# Redesigning a minibinder against a PadR family regulator

The target is a PadR family transcriptional regulator from Paenibacillus, or possibly one domain of it. Its binding site is mostly helical and draws on two stretches far apart in the chain.

Target sequence: MNSQDVILGMLLKGPMSGYDMKQVFQSVFSYFYDASYGTIYPTLSRMEKNGLITKESVVQEGKPNKNVYAITAQGHEMFMQYMHSEIEPESFRSDLLMRMFFGEFVGKDVVVGWFEREIVKKEQQYQQLSSGYQEFAQLCSPTKRLCAEYGMESLAHAIQFLKKGLREIQALEA

The starting minibinder has 73 residues and three helices: GFTAKDKKELIGATQVAMTNMAMKAERDPDAEDKESQAKLHALAKVTQQKLKRGEEPSEDGKHYGELLLMFYR

A model of the two together, with the target as the first chain:
């Protein structure tokens, strides 16, 4: 998966401005795709040059003109090739795991602090996600609902692990 | 405007969006776009609060709400 694939996916349901794509990228796709926003406009320029999208400049009263992008037939075919391709391996990065690996080089209270802060953060995220999503998820397509359920289940599992790990760390001899 | 169904869905969708943005901010605190992401988080929060109170969202809040419905439905 790359920025081109995400942009083509966003345009399947209709034309969008670059600003609208940024908003959707930051809020809808930010969970699964951690691409730099700074790569979006160069990617759009390349995609237009390659015939995957079209660009229309729209005049706005009292504002700079906005560019509205639309997917072409070639762009749609490219996205379908991506969707039928093999799923790429997930990339993984965890600052917490890195620090835990070297946890014996700091005081017990430092490690306890890491776990306590992570638990609080993840519990807040889980509460926010579950409180709003239960009402909404019933109306998603089955695969979109699975994306959200994956997120909630991943948070719940991480919280369970962190609480277990905290108890183990707290039980260590000073 | 938003129907009663749209408003219920948007309360949930804005909650998911705010959670996603908060998690991204933790993963990438030095992101080039952190200021624009904070502004979007605030727009989502205000829009949700207005919907919960039965108030009309701002023009930007309406537009963002339409984007959320398009991608979640």
């Amino acid at each position: 998966m790359n920025s081109q694939d995400v942009i083509l996916g966003m345009l399947l349901k209709g034309p969008m401005s670059g600003y609208d794509m940024k908003q959707v990228f930051q809020s809808v796709f930010s969970y699964f795709y951690d691409a730099s926003y700074g790569t979006i406009y160069p990617t759009l320029s390349r995609m237009e040059k390659n015939g995957l999208i079209t660009k229309e400049s729209v005049v706005q009263e009292g504002k700079p003109n906005k560019n509205v992008y639309a997917i072409t037939a070639q762009g749609h075919e490219m996205f379908m090739q991506y969707m039928h391709s093999e799923i790429e391996p997930e990339s993984f990065r965890s600052d917490l795991l890195m620090r835990m690996f070297f946890g014996e080089f700091v005081g017990k209270d430092v490690v306890v602090g890491w776990f306590e802060r992570e638990i609080v953060k993840k519990e807040q995220q889980y509460q926010q996600l579950s409180s709003g999503y239960q009402e909404f998820a019933q109306l998603c397509s089955p695969t979109k609902r699975l994306c959200a359920e994956y997120g909630m289940e991943s948070l719940a599992h991480a919280i369970q692990f962190l609480k277990k790990g905290l108890r183990e760390i707290q039980a260590l001899e000073a | 405007g938003f129907t009663a169904k749209d408003k219920k869905e948007l309360i949930g969708a804005t909650q998911v969006a705010m959670t996603n943005m908060a998690m991204k901010a933790e993963r990438d605190p030095d992101a080039e776009d952190k200021e624009s992401q904070a502004k979007l988080h605030a727009l989502a929060k205000v829009t949700q609060q207005k919907l919960k109170r039965g108030e009309e969202p701002s023009e930007d809040g309406k537009h963002y709400g339409e984007l959320l419905l398009m991608f979640y439905r």

All structures and outcomes here come from prediction, and none from experiment. Each round alters the parent sequence, meaning the best design so far. Replaced residues always belong to the binder.

## Round 1: E32M and R73L

Loop residue E32 grazes target S36 and G38, while terminal R73 brushes target K13 and K144. What happens when both become hydrophobic?

Result: The variant ranks far worse and cannot be placed reliably on the target. Such slight contacts do not explain the drop.

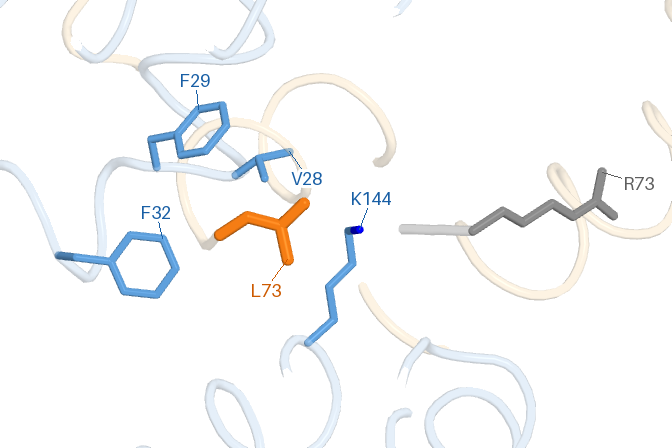
R73L overlaid on the parent's pose near target V28, F29 and K144, with the old side chain gray, the new one orange and target residues blue. Only one of the repeated predictions is pictured each time, with dashes for its possible hydrogen bonds; a bond that most other predictions lack is treated as absent in the text.

## Round 2: E26L and Y72H

E26 in helix 1 hydrogen-bonds to target Q125, and Y72 in helix 3 rests against target V28 and F136. How do leucine and histidine compare?

Result: Binding is predicted to be much weaker, with no dependable pose. Histidine may be too polar for those hydrophobic neighbours, although E26L could contribute.

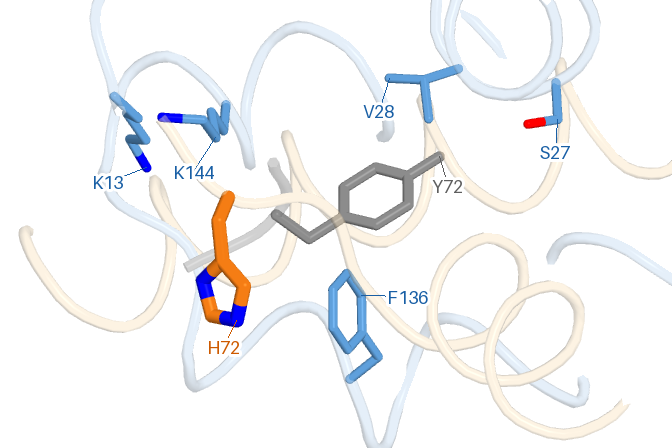
Y72H overlaid on the parent's pose near target V28 and F136.

## Round 3: Y64H and L68H

In helix 3, Y64 lies against target Q23 and S27 and hydrogen-bonds to the latter. L68 skims target S27 and V28. What does histidine do at both positions?

Result: The pair is expected to reduce affinity sharply, and the docking becomes uncertain. Histidine may lack tyrosine's reach or disturb the packing around leucine.

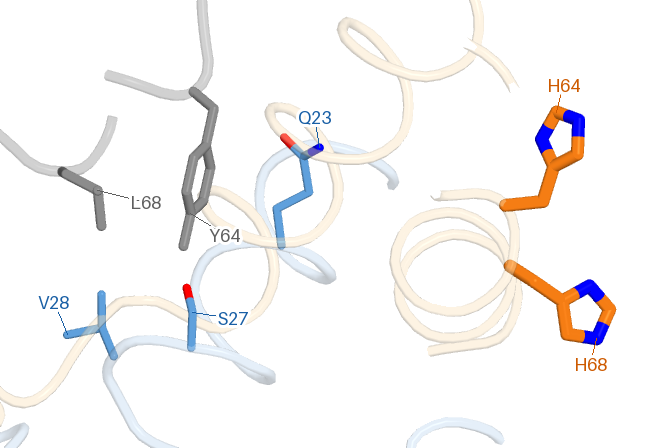
Y64H and L68H overlaid on the parent's pose near target Q23, S27 and V28.

## Round 4: D33E and F71M

D33 in helix 2 hydrogen-bonds to target Q26. F71 in helix 3 nestles among target M10, M16, V24 and F29. What follows from a longer acid and a flexible methionine?

Result: The design ranks far worse, with no trustworthy pose. Methionine may fill the hydrophobic cluster less well than a ring, but its effect is not isolated.

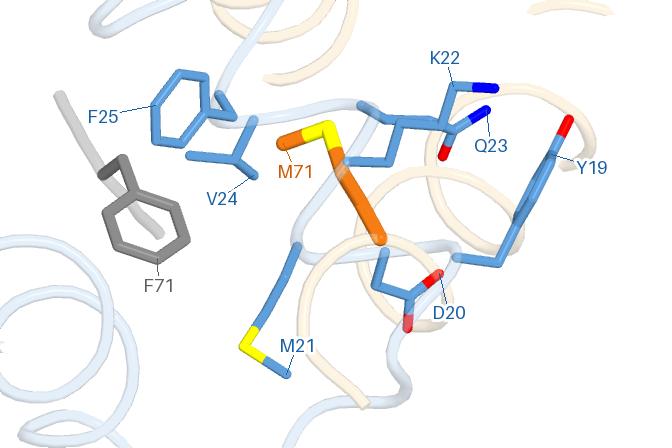
F71M overlaid on the parent's pose near target D20, Q23 and V24.

## Round 5: K5F and L40T

K5 in helix 1 just reaches target L139, and L40 in helix 2 leans on target Q23. How do phenylalanine and threonine fare?

Result: Predicted binding is severely impaired, and no clear pose emerges. Threonine offers less nonpolar surface and favors helices less than leucine, which could matter.

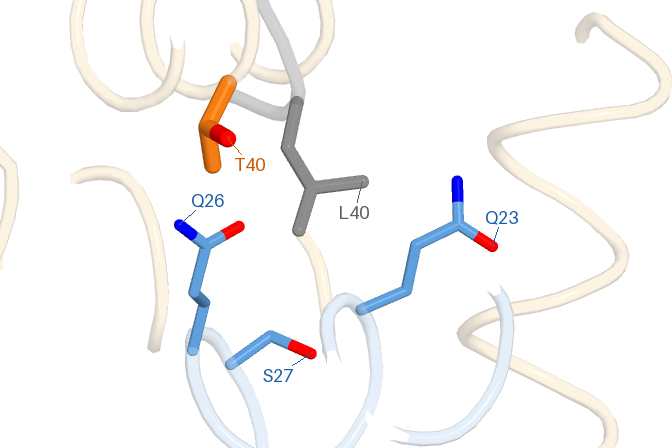
L40T overlaid on the parent's pose near target Q23, Q26 and S27.

## Round 6: M23A and Y72F

M23 in helix 1 touches target Y31 and Q125, while Y72 meets target V28 and F136. What is the effect of trimming both?

Result: The ranking is about the same, so the parent sequence stays. A23 has no stable target contact, while F72 keeps tyrosine's partners and adds target L139. Neither the methionine nor the hydroxyl appears essential.

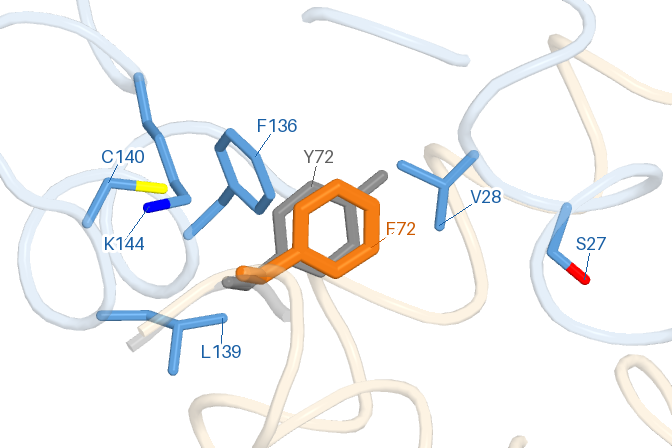
Y72F beside target V28, F136 and L139.

## Round 7: E9Q and E26P

In helix 1, E9 lies against target F136 and L139, and E26 bonds to target Q125. What happens when glutamine and proline replace these acids?

Result: Expected affinity is essentially unchanged, and the pair is not kept. Q9 retains only target L139, and P26 meets target Y37. The bond to target Q125 seems dispensable, which shifts suspicion in round 2 toward Y72H.

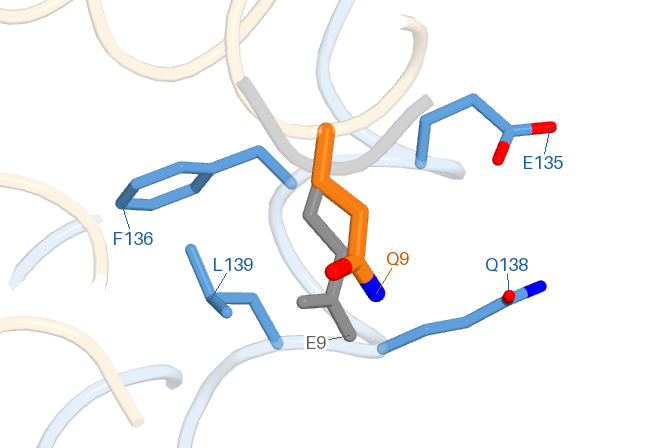
E9Q beside target F136 and L139.

## Round 8: A17Y and L40E

A17 in helix 1 has a glancing contact with target S27, and L40 sits against target Q23. How does a ring at 17 combine with an acid at 40?

Result: This variant is predicted to bind far worse, and its placement is unreliable. Charge may disrupt leucine's packing, though tyrosine could also be responsible.

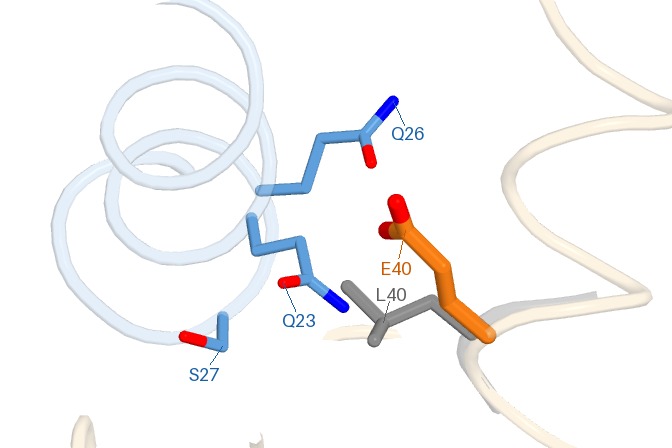
L40E beside target Q23, Q26 and S27.

## Round 9: M21L and E32H

M21 in helix 1 contacts target S27, and loop residue E32 lightly touches target S36 and G38. What do leucine and histidine change?

Result: The ranking falls steeply, without a credible pose. Branched leucine may fit poorly in methionine's place, but E32 was also replaced in round 1's large drop.

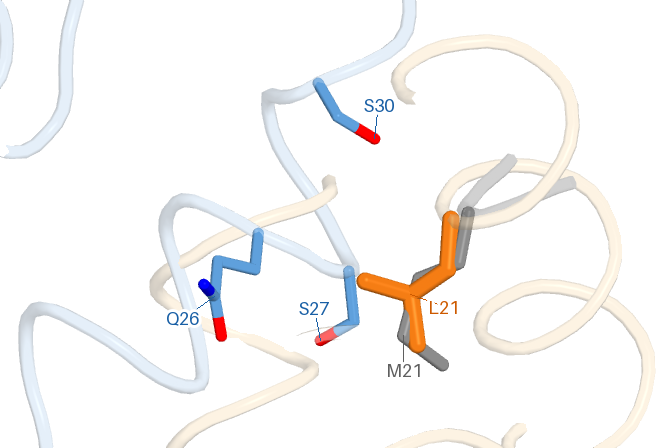
M21L overlaid on the parent's pose near target Q26, S27 and S30.

## Round 10: K5Y and M21Q

These helix 1 replacements affect K5, at the fringe of target L139, and M21, against target S27. How do tyrosine and glutamine perform?

Result: A large loss of affinity is expected, and the pose is again uncertain. Position 21 may need a side chain that is both flexible and nonpolar. Alternatively, rings may be unsuitable at position 5, consistent with round 5.

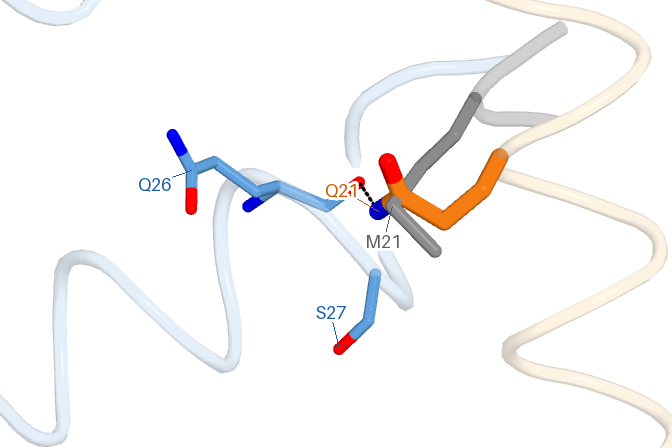
M21Q beside target Q26 and S27.

## Round 11: L68H and Y72E

In helix 3, L68 borders target S27 and V28, and Y72 covers target V28 and F136. What if both become polar?

Result: The design ranks far worse and has no reliable docking. Burying an acid against hydrophobic residues is probably costly, although L68H also featured in round 3's decline.

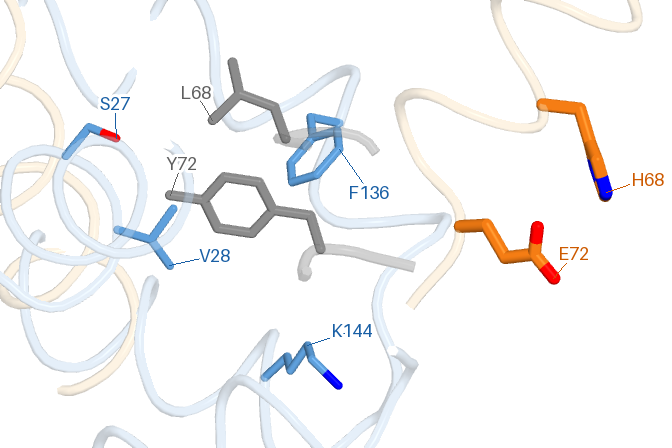
L68H and Y72E overlaid on the parent's pose near target S27, V28 and F136.

## Round 12: V16H and M23S

In helix 1, V16 contacts target L129 and Y133, and M23 contacts target Y31 and Q125. How do histidine and serine compare?

Result: Predicted binding holds about level, and the parent sequence stands. H16 meets target L129, F136 and A148, suggesting room for a ring. S23 makes no lasting contact, again implying that methionine is optional.

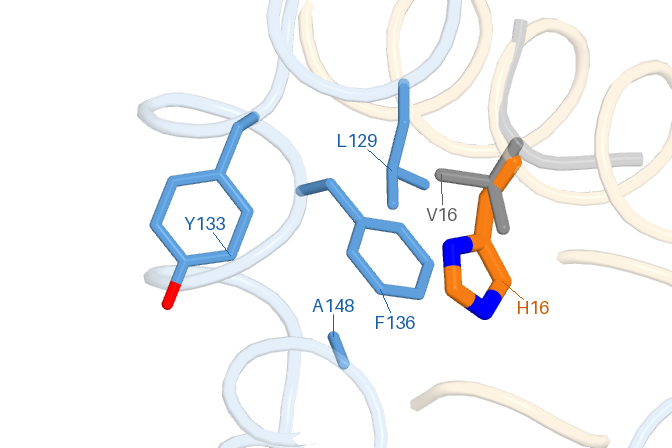
V16H beside target L129, Y133, F136 and A148.

## Round 13: S36N and L40N

In helix 2, binder S36 hydrogen-bonds to target K22 and Q26, and L40 adjoins target Q23. What does asparagine do in both places?

Result: The pair is predicted to impair binding greatly, leaving the pose unresolved. Every polar replacement of L40 has accompanied a large drop, suggesting a need for nonpolar packing, though none was tested alone.

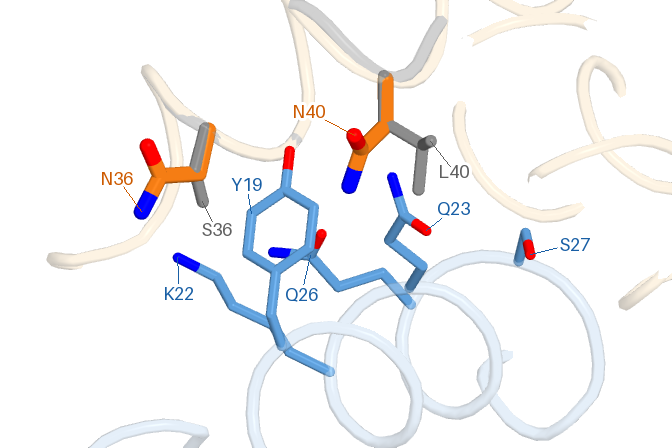
S36N and L40N overlaid on the parent's pose near target K22, Q23 and Q26.

## Round 14: Q37D and Y72L

Q37 in helix 2 hardly reaches target Q26, while Y72 lies on target V28 and F136. How do aspartate and leucine fare?

Result: The variant ranks better and becomes the parent sequence. D37 hydrogen-bonds to target Q26 as binder D33 lets go of it. L72 contacts target F136 and L139, and binder F71 gains target V28. The new bond, the rearranged hydrophobic packing or both may account for the gain.

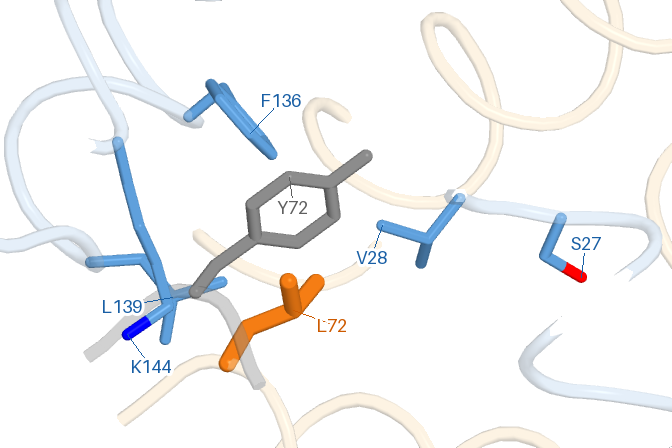
Y72L beside target V28, F136 and L139.

## Round 15: E9Q and A17F

In helix 1 of the new parent sequence, E9 touches target L139 and A17 touches target S27. What do glutamine and phenylalanine bring?

Result: The pair is expected to enhance affinity and is carried forward. Q9 keeps the same partner, while F17 spans target S27, V28 and F136. The ring plausibly fills a hydrophobic gap between the site's two stretches, although E9Q may contribute. Bulk alone at position 17 now seems an unlikely explanation for round 8.

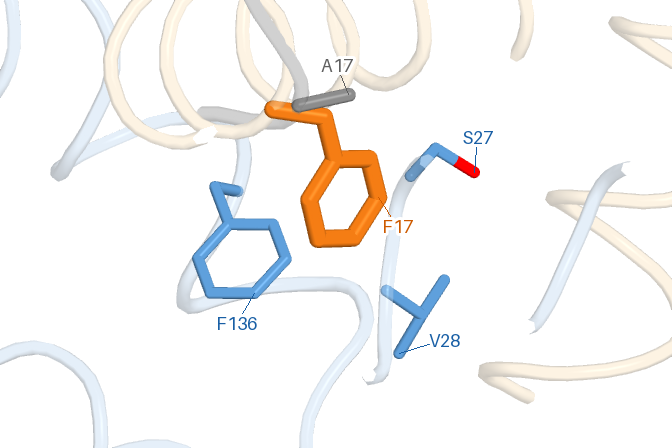
A17F beside target S27, V28 and F136.

## Round 16: G12A and T19V

In helix 1, G12 skirts target G132, E135 and F136, and T19 lies against target Q125, Q128 and L129. What follows from alanine and valine?

Result: The variant is predicted to bind worse and is set aside. A12 packs more closely against glycine's neighbours and V19 keeps threonine's partners, while binder Q15 loses target G132. Crowding or the missing hydroxyl could matter, but the contacts give no clear explanation.

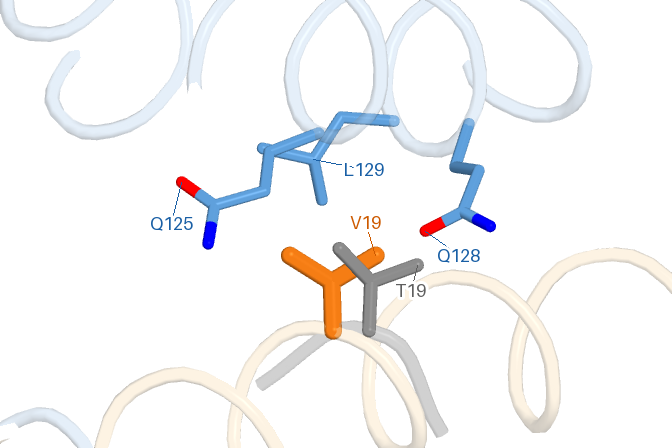
T19V beside target Q125, Q128 and L129.

## The best design

The round 15 design, carrying E9Q, A17F, Q37D and Y72L, ranks far better than the start and has a confidently predicted interface.

Final sequence: GFTAKDKKQLIGATQVFMTNMAMKAERDPDAEDKESDAKLHALAKVTQQKLKRGEEPSEDGKHYGELLLMFLR

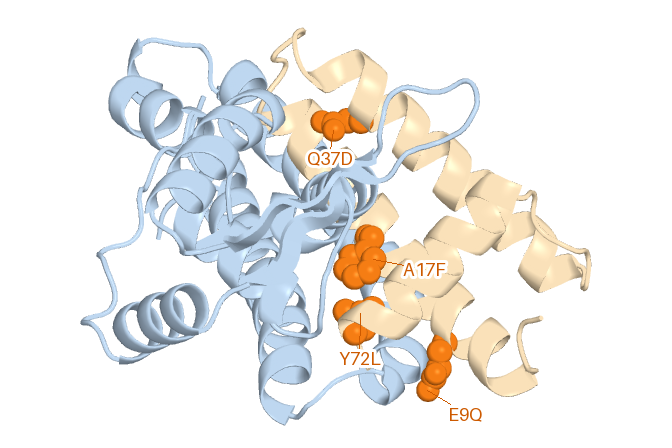
The final complex, with the target pale blue, the binder pale orange and side chains that differ from the start as orange spheres.

## What this target wants

The predictions favor a hydrophobic centre: binder F17 bridging target V28 and F136, F71 among target M10, V24, V28 and F29, and L72 against target F136 and L139. Around it, they favor short hydrogen-bonding residues at binder positions 36 and 37, facing target K22 and Q26. They also support keeping binder L40 and Y64 against target Q23, and M21 against target S27.

Binder positions 16, 23 and 26 appear more tolerant. The predictions discourage polar replacements at 40 and 68, histidine or glutamate at 72, rings at 5, changes to E32, and the G12A and T19V pair. Because all replacements came in pairs, each single-position preference remains an inference.